# Mutating an antibody Fv against a DUF1491 protein

The target is a DUF1491 domain-containing protein from Rhodospirillales.

Target sequence: MTEPKLKAKLFVHAAIRRCSAQAIPVVVAKRGDEDAGTILVRVYRGGGLYDIWSQARDAKGTLGWLKASGAEPVPEDRAESYVTRARDVDWDLWVLDVDSLDGTVPFIDHVIPANL

The site centred on the helix from K9 to A21, flanked by strand residues V28 and W94 and loop residues including L6, R31 and E34.

Starting Fv: VH: QVQLVQSGAEVKKPGASVKVSCKGSGYTFTDYFIHWVRQAPGQRLEWIGEILVPYGWTYYNQKFKGRVTLTVDISASTAYMELSSLRSEDTAVYYCARFVISDDDHPALDVWGQGTLVTVSS VL: DVVMTQSPLSLPVTPGEPASISCRSSQSISDDDLFTSLNWYLQKPGQSPQLLIYGISNRFSGVPDRFSGSGSGTDFTLKISRVEAEDVGVYYCMQLNPLTGTFGQGTKVEIK

This is the structural model for those sequences.
């Protein structure tokens, strides 16, 4: 069973609004498809280290977020490689860059557990 | 046809509260956000705040923070604005408006309710 | 906060003549700014505001082509090439961004 998804552009606006309300810097690094595009979030953690979050659905079809970078923040070259590969295979992808030293991303709410 | 229909006019005394409703029809209510705007007699339009449906996230003009509360009832396709501790300066027409983002990524308030006159007098 | 300043505040017109309304913002507004917009509204007598122009120059659906918007930086203009009797009312410019929306004072257009 798949939950409905808010149009991607409206979600991106909501994400920017929520970050701005908490003084968390955010920019759109790449525009995607305004209706059905998925969202990738690149989080700068300081010290040249990054988290990568990708949008995914869990086994019940509930929309959520997977930390694609794994348990630890990764160096810039690995983060960039991930983002480049993601853009190459999905031209509809949105990429948001967030500056958050403590890793807080206030629009990421349903986290899908990592099992790799 | 997209419509926003607001509750009727209210007369209140200073210190009271008012709750204005805004019912959306002709569109999927959870696919859009709602903004609230007021207009005192002879004055410019003034933004009050927004509610990001379906998330329930609210943001307020700092002028009104602490006195205004925005809510939604999704099952009724209805947004609400409650303003407390009313003063005579709060006499205004209160509007709800639907928030959209154009194909060119420009936000706008495209559909407005008919307005609700709130009069605050002793 | 972004301050929006309109001129003139009152604009009497003769039907068939052009009209021009100026709007100045306290901060620069670019057509390229993501999720930021300079919009124009008309509030006819006794009615709620209606959207005319969004994103500086884009006419909203159903708006006649006698309405046009232009501008850049901090200076913006709404033009009506030939005013009709149905065009009377108060015109507002508005800046809308991810933080706030701010309206100008309004320009009352009326038949002289």
């Amino acid at each position: 069973m798949t939950e409905p998804k808010l149009k991607a552009k409206l979600f991106v606006h909501a994400a920017i609004r929520r970050c701005s309300a908490q003084a968390i810097p955010v920019v759109v690094a790449k525009r995607g498809d305004e209706d059905a595009g998925t969202i990738l979030v690149r989080v700068y953690r300081g010290g040249g280290l990054y988290d990568i979050w990708s949008q995914a659905r869990d086994a019940k079809g509930t929309l959520g977020w997977l930390k694609a970078s794994g348990a630890e923040p990764v160096p810039e070259d690995r983060a960039e490689s991930y983002v480049t590969r993601a853009r190459d295979v999905d031209w509809d992808l949105w990429v948001l860059d967030v500056d958050s030293l403590d890793g807080t991303v206030p629009f990421i709410d349903h986290v899908i557990p990592a099992n790799l | 046809q997209v419509q926003l229909v607001q509750s009727g006019a209210e007369v209140k005394k200073p210190g009271a509260s008012v709750k204005v409703s805004c019912k959306g029809s002709g569109y999927t209510f959870t696919d859009y956000f709602i903004h609230w705007v007021r207009q005192a007699p002879g004055q410019r339009l003034e933004w009050i705040g927004e509610i990001l449906v379906p998330y329930g996230w609210t943001y307020y003009n700092q002028k009104f923070k602490g006195r205004v509360t925005l809510t939604v009832d999704i099952s009724a396709s209805t947004a609400y604005m409650e303003l407390s501790s009313l003063r005579s300066e709060d006499t205004a027409v209160y509007y709800c408006a639907r928030f959209v983002i154009s194909d060119d990524d420009h936000p706008a308030l495209d559909v407005w309710g008919q307005g609700t006159l709130v009069t605050v007098s002793s | 906060d972004v301050v929006m300043t309109q001129s003139p505040l009152s604009l009497p017109v003769t039907p068939g003549e052009p009209a021009s309304i100026s709007c100045r913002s306290s901060q620069s507004i670019s057509d390229d700014d993501l999720f930021t917009s300079l919009n124009w509204y008309l509030q006819k007598p006794g009615q709620s505001p209606q959207l005319l122009i969004y994103g500086i120059s884009n006419r909203f659906s159903g708006v006649p082509d006698r309405f046009s918007g232009s501008g850049s930086g901090t200076d913006f203009t709404l033009k009506i090439s030939r005013v009709e009797a149905e065009d009377v009312g108060v015109y507002y410019c508005m800046q809308l961004n991810p933080l706030t929306g701010t309206f100008g004072q309004g320009t009352k257009v009326e038949i002289k």

Binder residues are marked HC (heavy chain) or LC (light chain), and unmarked residues are the target's. Numbering is sequential along each chain. Initially, HC F33, HC F99 and HC I101 gathered around L10 and H13, HC E50 formed a salt bridge with R17, and LC F35 lay along the helix from K9 to I16.

All structures and mutation effects were computed predictions, not measurements.

## 1. HC I101W and HC S102W

Together, HC I101W and HC S102W were a large predicted loss for binding. In CDR-H3, the isoleucine had rested against K9, L10 and H13, and the serine's backbone had hydrogen-bonded to K9. The variant could not be placed reliably on the target, perhaps because the tryptophans were too bulky.

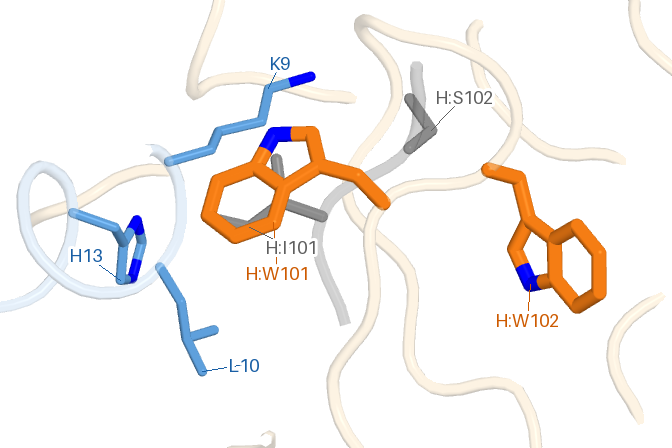
HC I101W and HC S102W near K9, L10 and H13, with old side chains gray, new ones orange and target residues blue. Dashes in these pictures mark polar contacts in a single prediction; the description keeps to bonds found in a majority of the models.

## 2. HC V100T and HC D105Q

HC V100T with HC D105Q made the Fv bind better in the prediction, and this variant became the working design. The aspartate had formed salt bridges with K9 and R31 but sat near the negative E34. Glutamine hydrogen-bonded to E34 instead, plausibly relieving repulsion, and LC D32 gained a backbone hydrogen bond to R31. Neither residue at HC 100 engaged the target consistently.

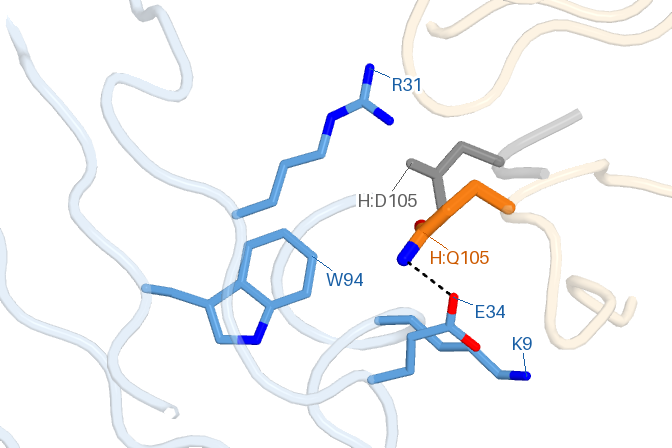
HC D105Q with K9, R31, E34 and W94.

## 3. HC F99L

Here HC F99L lowered predicted binding. Phenylalanine had spanned L10 and H13, whereas leucine reached only H13, suggesting that the ring's breadth mattered on this turn of helix.

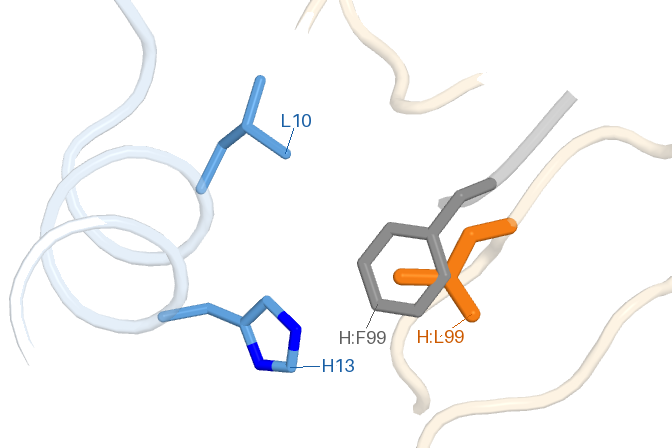
HC F99L beside L10 and H13.

## 4. HC F33V and HC F99I

For predicted binding, HC F33V plus HC F99I was severely detrimental. Both rings had covered L10 and H13, with HC F33 also reaching A14. The smaller side chains may have left that patch poorly covered, but no trustworthy complex emerged to check.

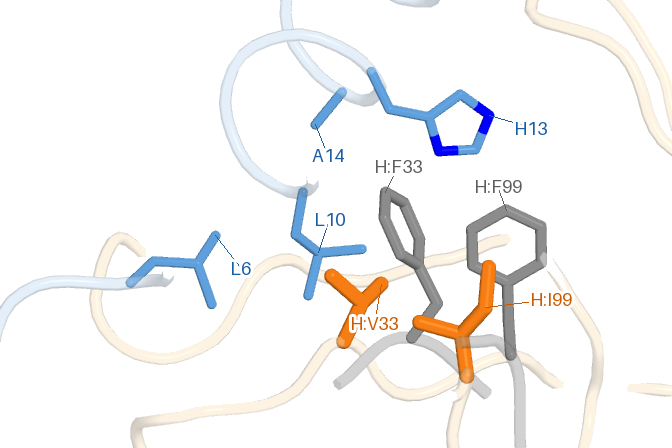
HC F33V and HC F99I with L6, L10, H13 and A14.

## 5. HC T30I and LC F35L

HC T30I and LC F35L left predicted affinity about unchanged and were not kept. HC 30 only grazed L6 either way. LC F35 had contacted K9, V12, H13, I16 and W94, and leucine retained just I16. The contacts did not explain why this cost so little.

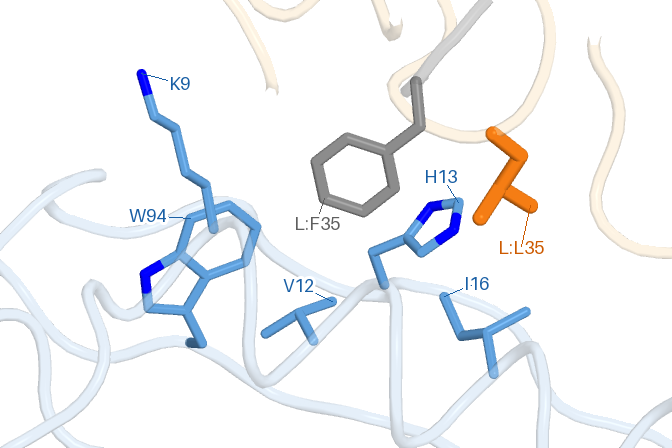
LC F35L with K9, V12, H13, I16 and W94.

## 6. LC F35W

LC F35W was a loss for modelled binding. Tryptophan stayed on the helix and reached V28 but gave up K9 and W94, while LC D32 lost its bond to R31. The larger ring may have displaced CDR-L1.

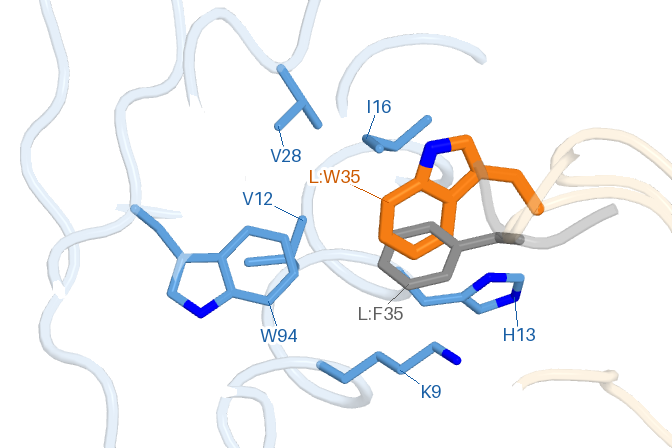
LC F35W among K9, V12, H13, I16, V28 and W94.

## 7. HC F33T and HC F99D

With HC F33T and HC F99D, the Fv was predicted to bind worse. Threonine merely brushed L10, and aspartate found no lasting partner. Small polar groups were probably poor replacements for rings over L10 and H13.

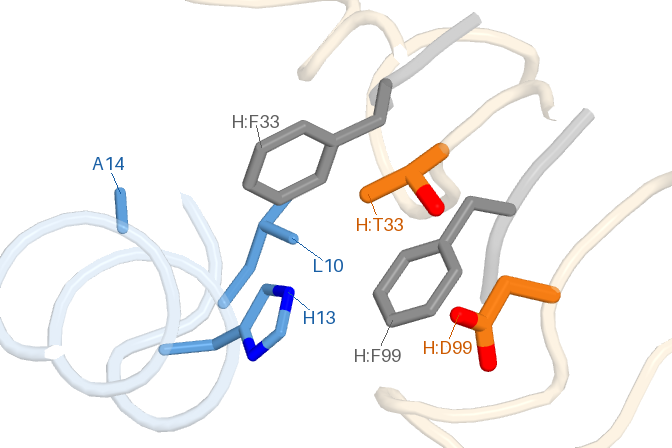
HC F33T and HC F99D near L10, H13 and A14.

## 8. HC D31V, HC Y59D and LC D32W

Here HC D31V, HC Y59D and LC D32W together lowered computed binding. Valine added packing on P4, K5 and L6, but aspartate largely lost the tyrosine's hold on R17 and A21, and LC 32 no longer bonded to R31. Those losses apparently outweighed the peripheral gain.

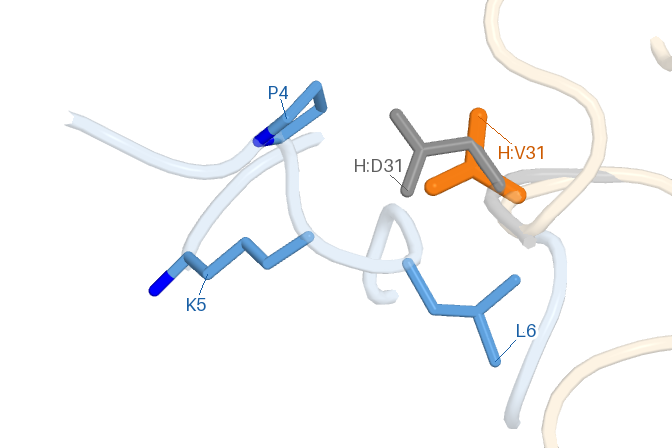
HC D31V beside P4, K5 and L6.

## 9. LC L96M

As far as predicted binding went, LC L96M was beneficial, and it joined the working design. Neither side chain made sustained contact with the target, but LC L34 now reached W94. The effect was presumably indirect, perhaps through the seating of the light-chain loops.

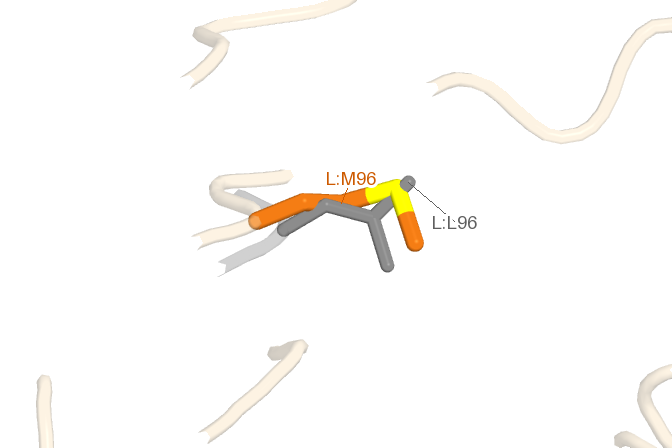
LC L96M, with no target residue near enough to draw.

## 10. HC Q105D

The reversion HC Q105D lowered predicted affinity. Glutamine had by now only skimmed K9, E34 and W94, and aspartate restored the salt bridges to K9 and R31. However, hydrogen bonds from HC Y59 to S20, HC I101 to K9 and LC D32 to R31 disappeared. With HC T100 held constant, this comparison favored glutamine itself over the charge pairing.

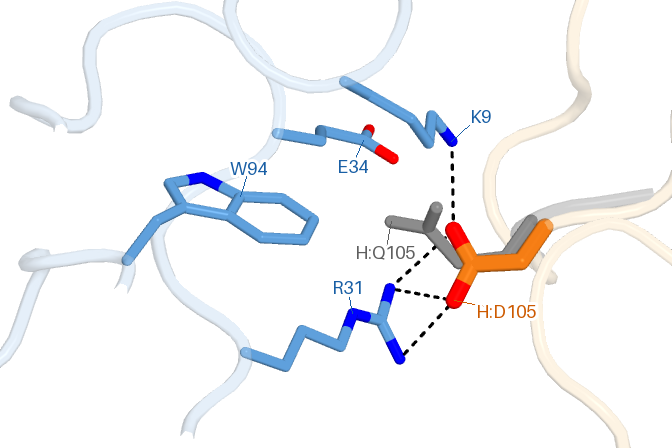
HC Q105D with K9, R31, E34 and W94.

## 11. HC Y59W

HC Y59W was a predicted gain for binding and was carried forward. Tyrosine had lain against R17, S20 and A21, hydrogen-bonding to S20. Tryptophan covered A14, R17 and R18 and bonded to the backbone of R17. The indole probably suited the helix by combining a broad face with a hydrogen-bond donor.

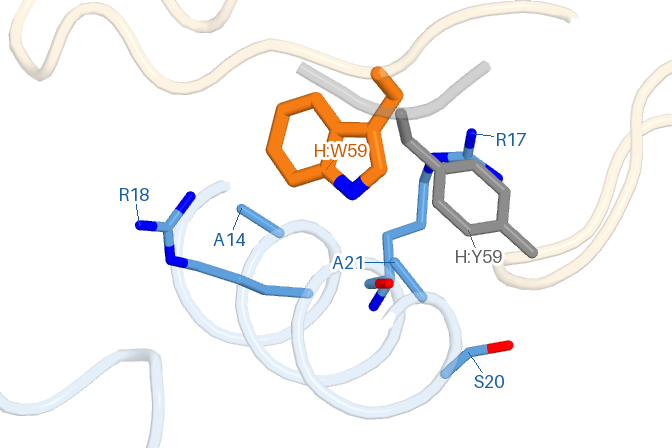
HC Y59W with A14, R17, R18, S20 and A21.

## 12. LC L99T and LC G101D

LC L99T and LC G101D made the modelled Fv bind better, and both entered the working design. Threonine packed against S20, and LC N97 took over the leucine's backbone hydrogen bond to R17. Where glycine had offered no contact, aspartate formed a salt bridge with R17. That pairing likely helped, although neither mutation was tested alone.

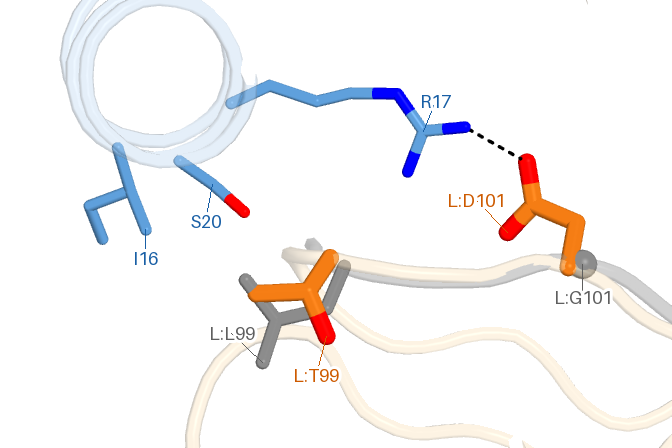
LC L99T and LC G101D near I16, R17 and S20.

## 13. HC W59Y, HC Q105L and LC P98L

Here HC W59Y, HC Q105L and LC P98L held predicted binding roughly steady and were not adopted. Tyrosine gave up the indole's bond to R17, while HC L105 packed against K9, R31 and W94, and LC L98 added H13. The new packing may have offset the losses.

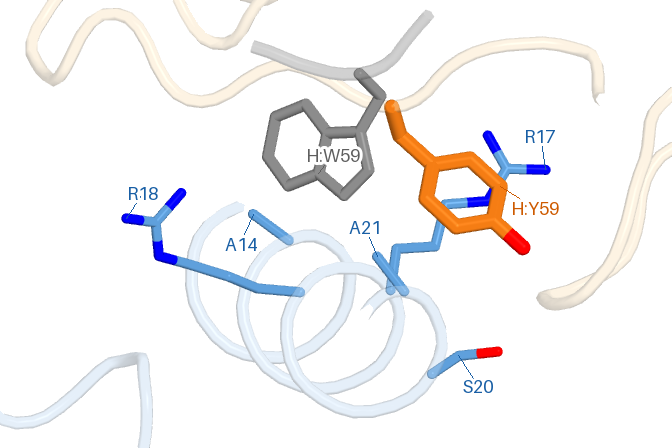
HC W59Y with A14, R17, R18, S20 and A21.

## 14. HC F99N, LC L34Q and LC P98V

For computed binding, combining HC F99N, LC L34Q and LC P98V was strongly detrimental. Asparagine lost L10 and scarcely met H13, and glutamine kept V28 but lost R31 and W94. The backbone bond from LC 98 moved from R17 to S20. Reduced hydrophobic cover was a plausible cause, though no single mutation could be blamed.

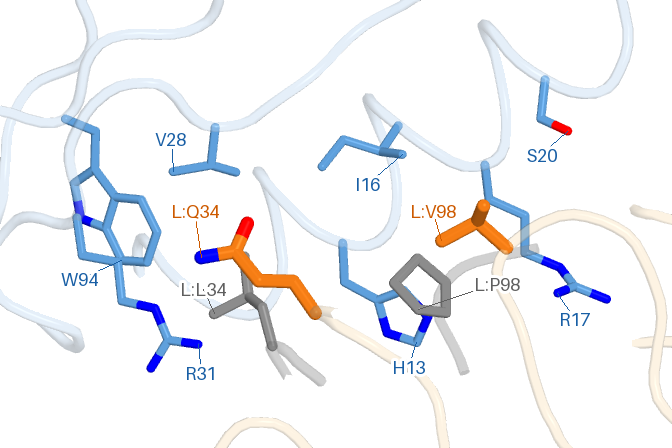
LC L34Q and LC P98V with I16, R17, S20, V28, R31 and W94.

## 15. LC L34P and LC D101A

LC L34P with LC D101A sharply lowered predicted affinity. Proline retained R31 but let go of V28 and W94, and alanine removed a salt bridge to R17. Either loss, or proline's constraint on the loop, could have contributed.

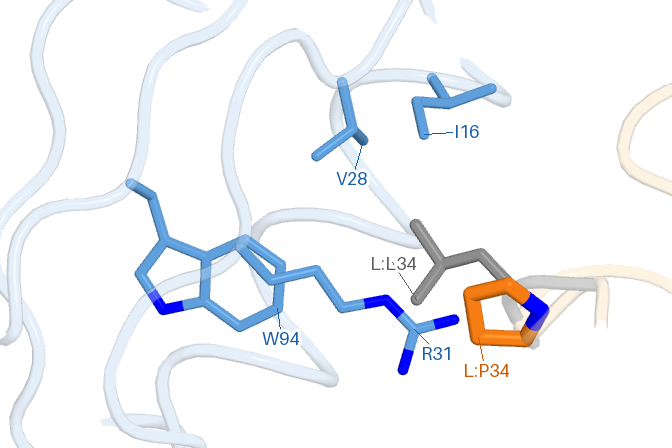
LC L34P near I16, V28, R31 and W94.

## 16. HC Y55K

HC Y55K was essentially binding-neutral in the prediction, so the working design kept tyrosine. Lysine exchanged aromatic packing on F11 for a salt bridge with D109, apparently an even trade.

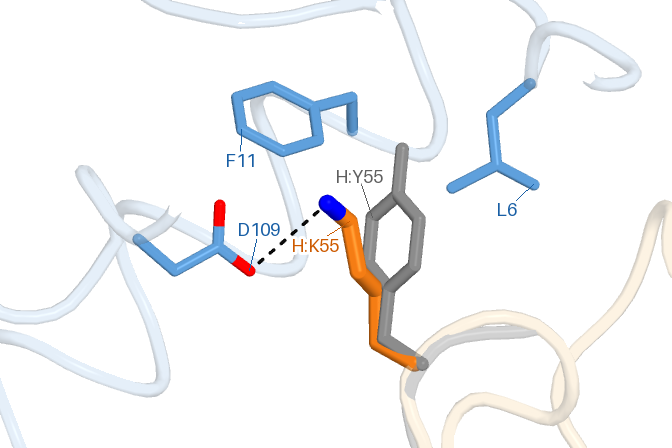
HC Y55K with L6, F11 and D109.

## 17. HC F33I, HC W59Y and HC A108Y

HC F33I, HC W59Y and HC A108Y were together predicted to make the Fv bind better, and were kept. Isoleucine held H13 but released L10 and A14, while HC E50 gained a hydrogen bond to H13, possibly using the vacated space. HC Y59 bonded to S20 again, and HC Y108, like the alanine, made no persistent target contact. Their separate contributions remained unresolved.

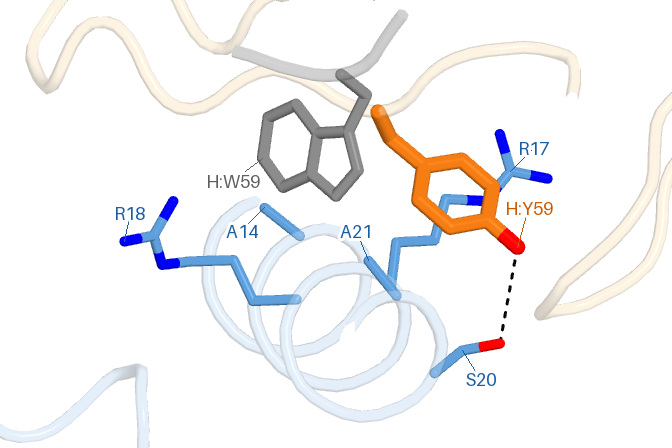
HC W59Y beside A14, R17, R18, S20 and A21.

## The final design and what the target wants

Variant 17 was the best overall, with far better predicted binding than the start. It carried HC F33I, HC V100T, HC D105Q, HC A108Y, LC L96M, LC L99T and LC G101D.

Final Fv: VH: QVQLVQSGAEVKKPGASVKVSCKGSGYTFTDYIIHWVRQAPGQRLEWIGEILVPYGWTYYNQKFKGRVTLTVDISASTAYMELSSLRSEDTAVYYCARFTISDDQHPYLDVWGQGTLVTVSS VL: DVVMTQSPLSLPVTPGEPASISCRSSQSISDDDLFTSLNWYLQKPGQSPQLLIYGISNRFSGVPDRFSGSGSGTDFTLKISRVEAEDVGVYYCMQMNPTTDTFGQGTKVEIK

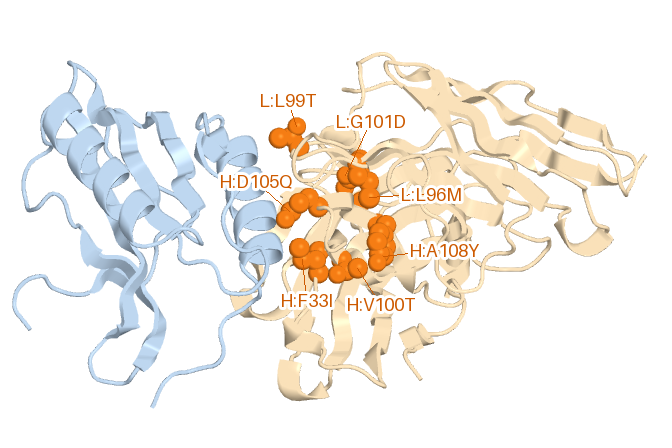
The final complex, with the target pale blue, the binder pale orange and side chains that differ from the start as orange spheres.

The predictions favored hydrophobic cover along the helix: HC F99 and HC I101 over L10 and H13, LC F35 alongside, and LC L34 on neighbouring V28 and W94. HC W57, never varied, covered F11, A14, R18 and F107. Around R17 they favored the carboxylates of HC E50 and LC D101, plus an aromatic hydrogen-bond donor at HC 59, where tryptophan won the direct comparison although the best design used tyrosine. Glutamine was preferred to aspartate at HC 105, and methionine to leucine at LC 96. HC 55 tolerated lysine, and HC 33 accepted isoleucine alongside other mutations.

The predictions argued against replacing HC F99, since every variant that did so fared worse, and against tryptophan at LC 35. On the evidence of combined mutations only, they also disfavored tryptophans at HC 101 and HC 102, and glutamine or proline at LC 34.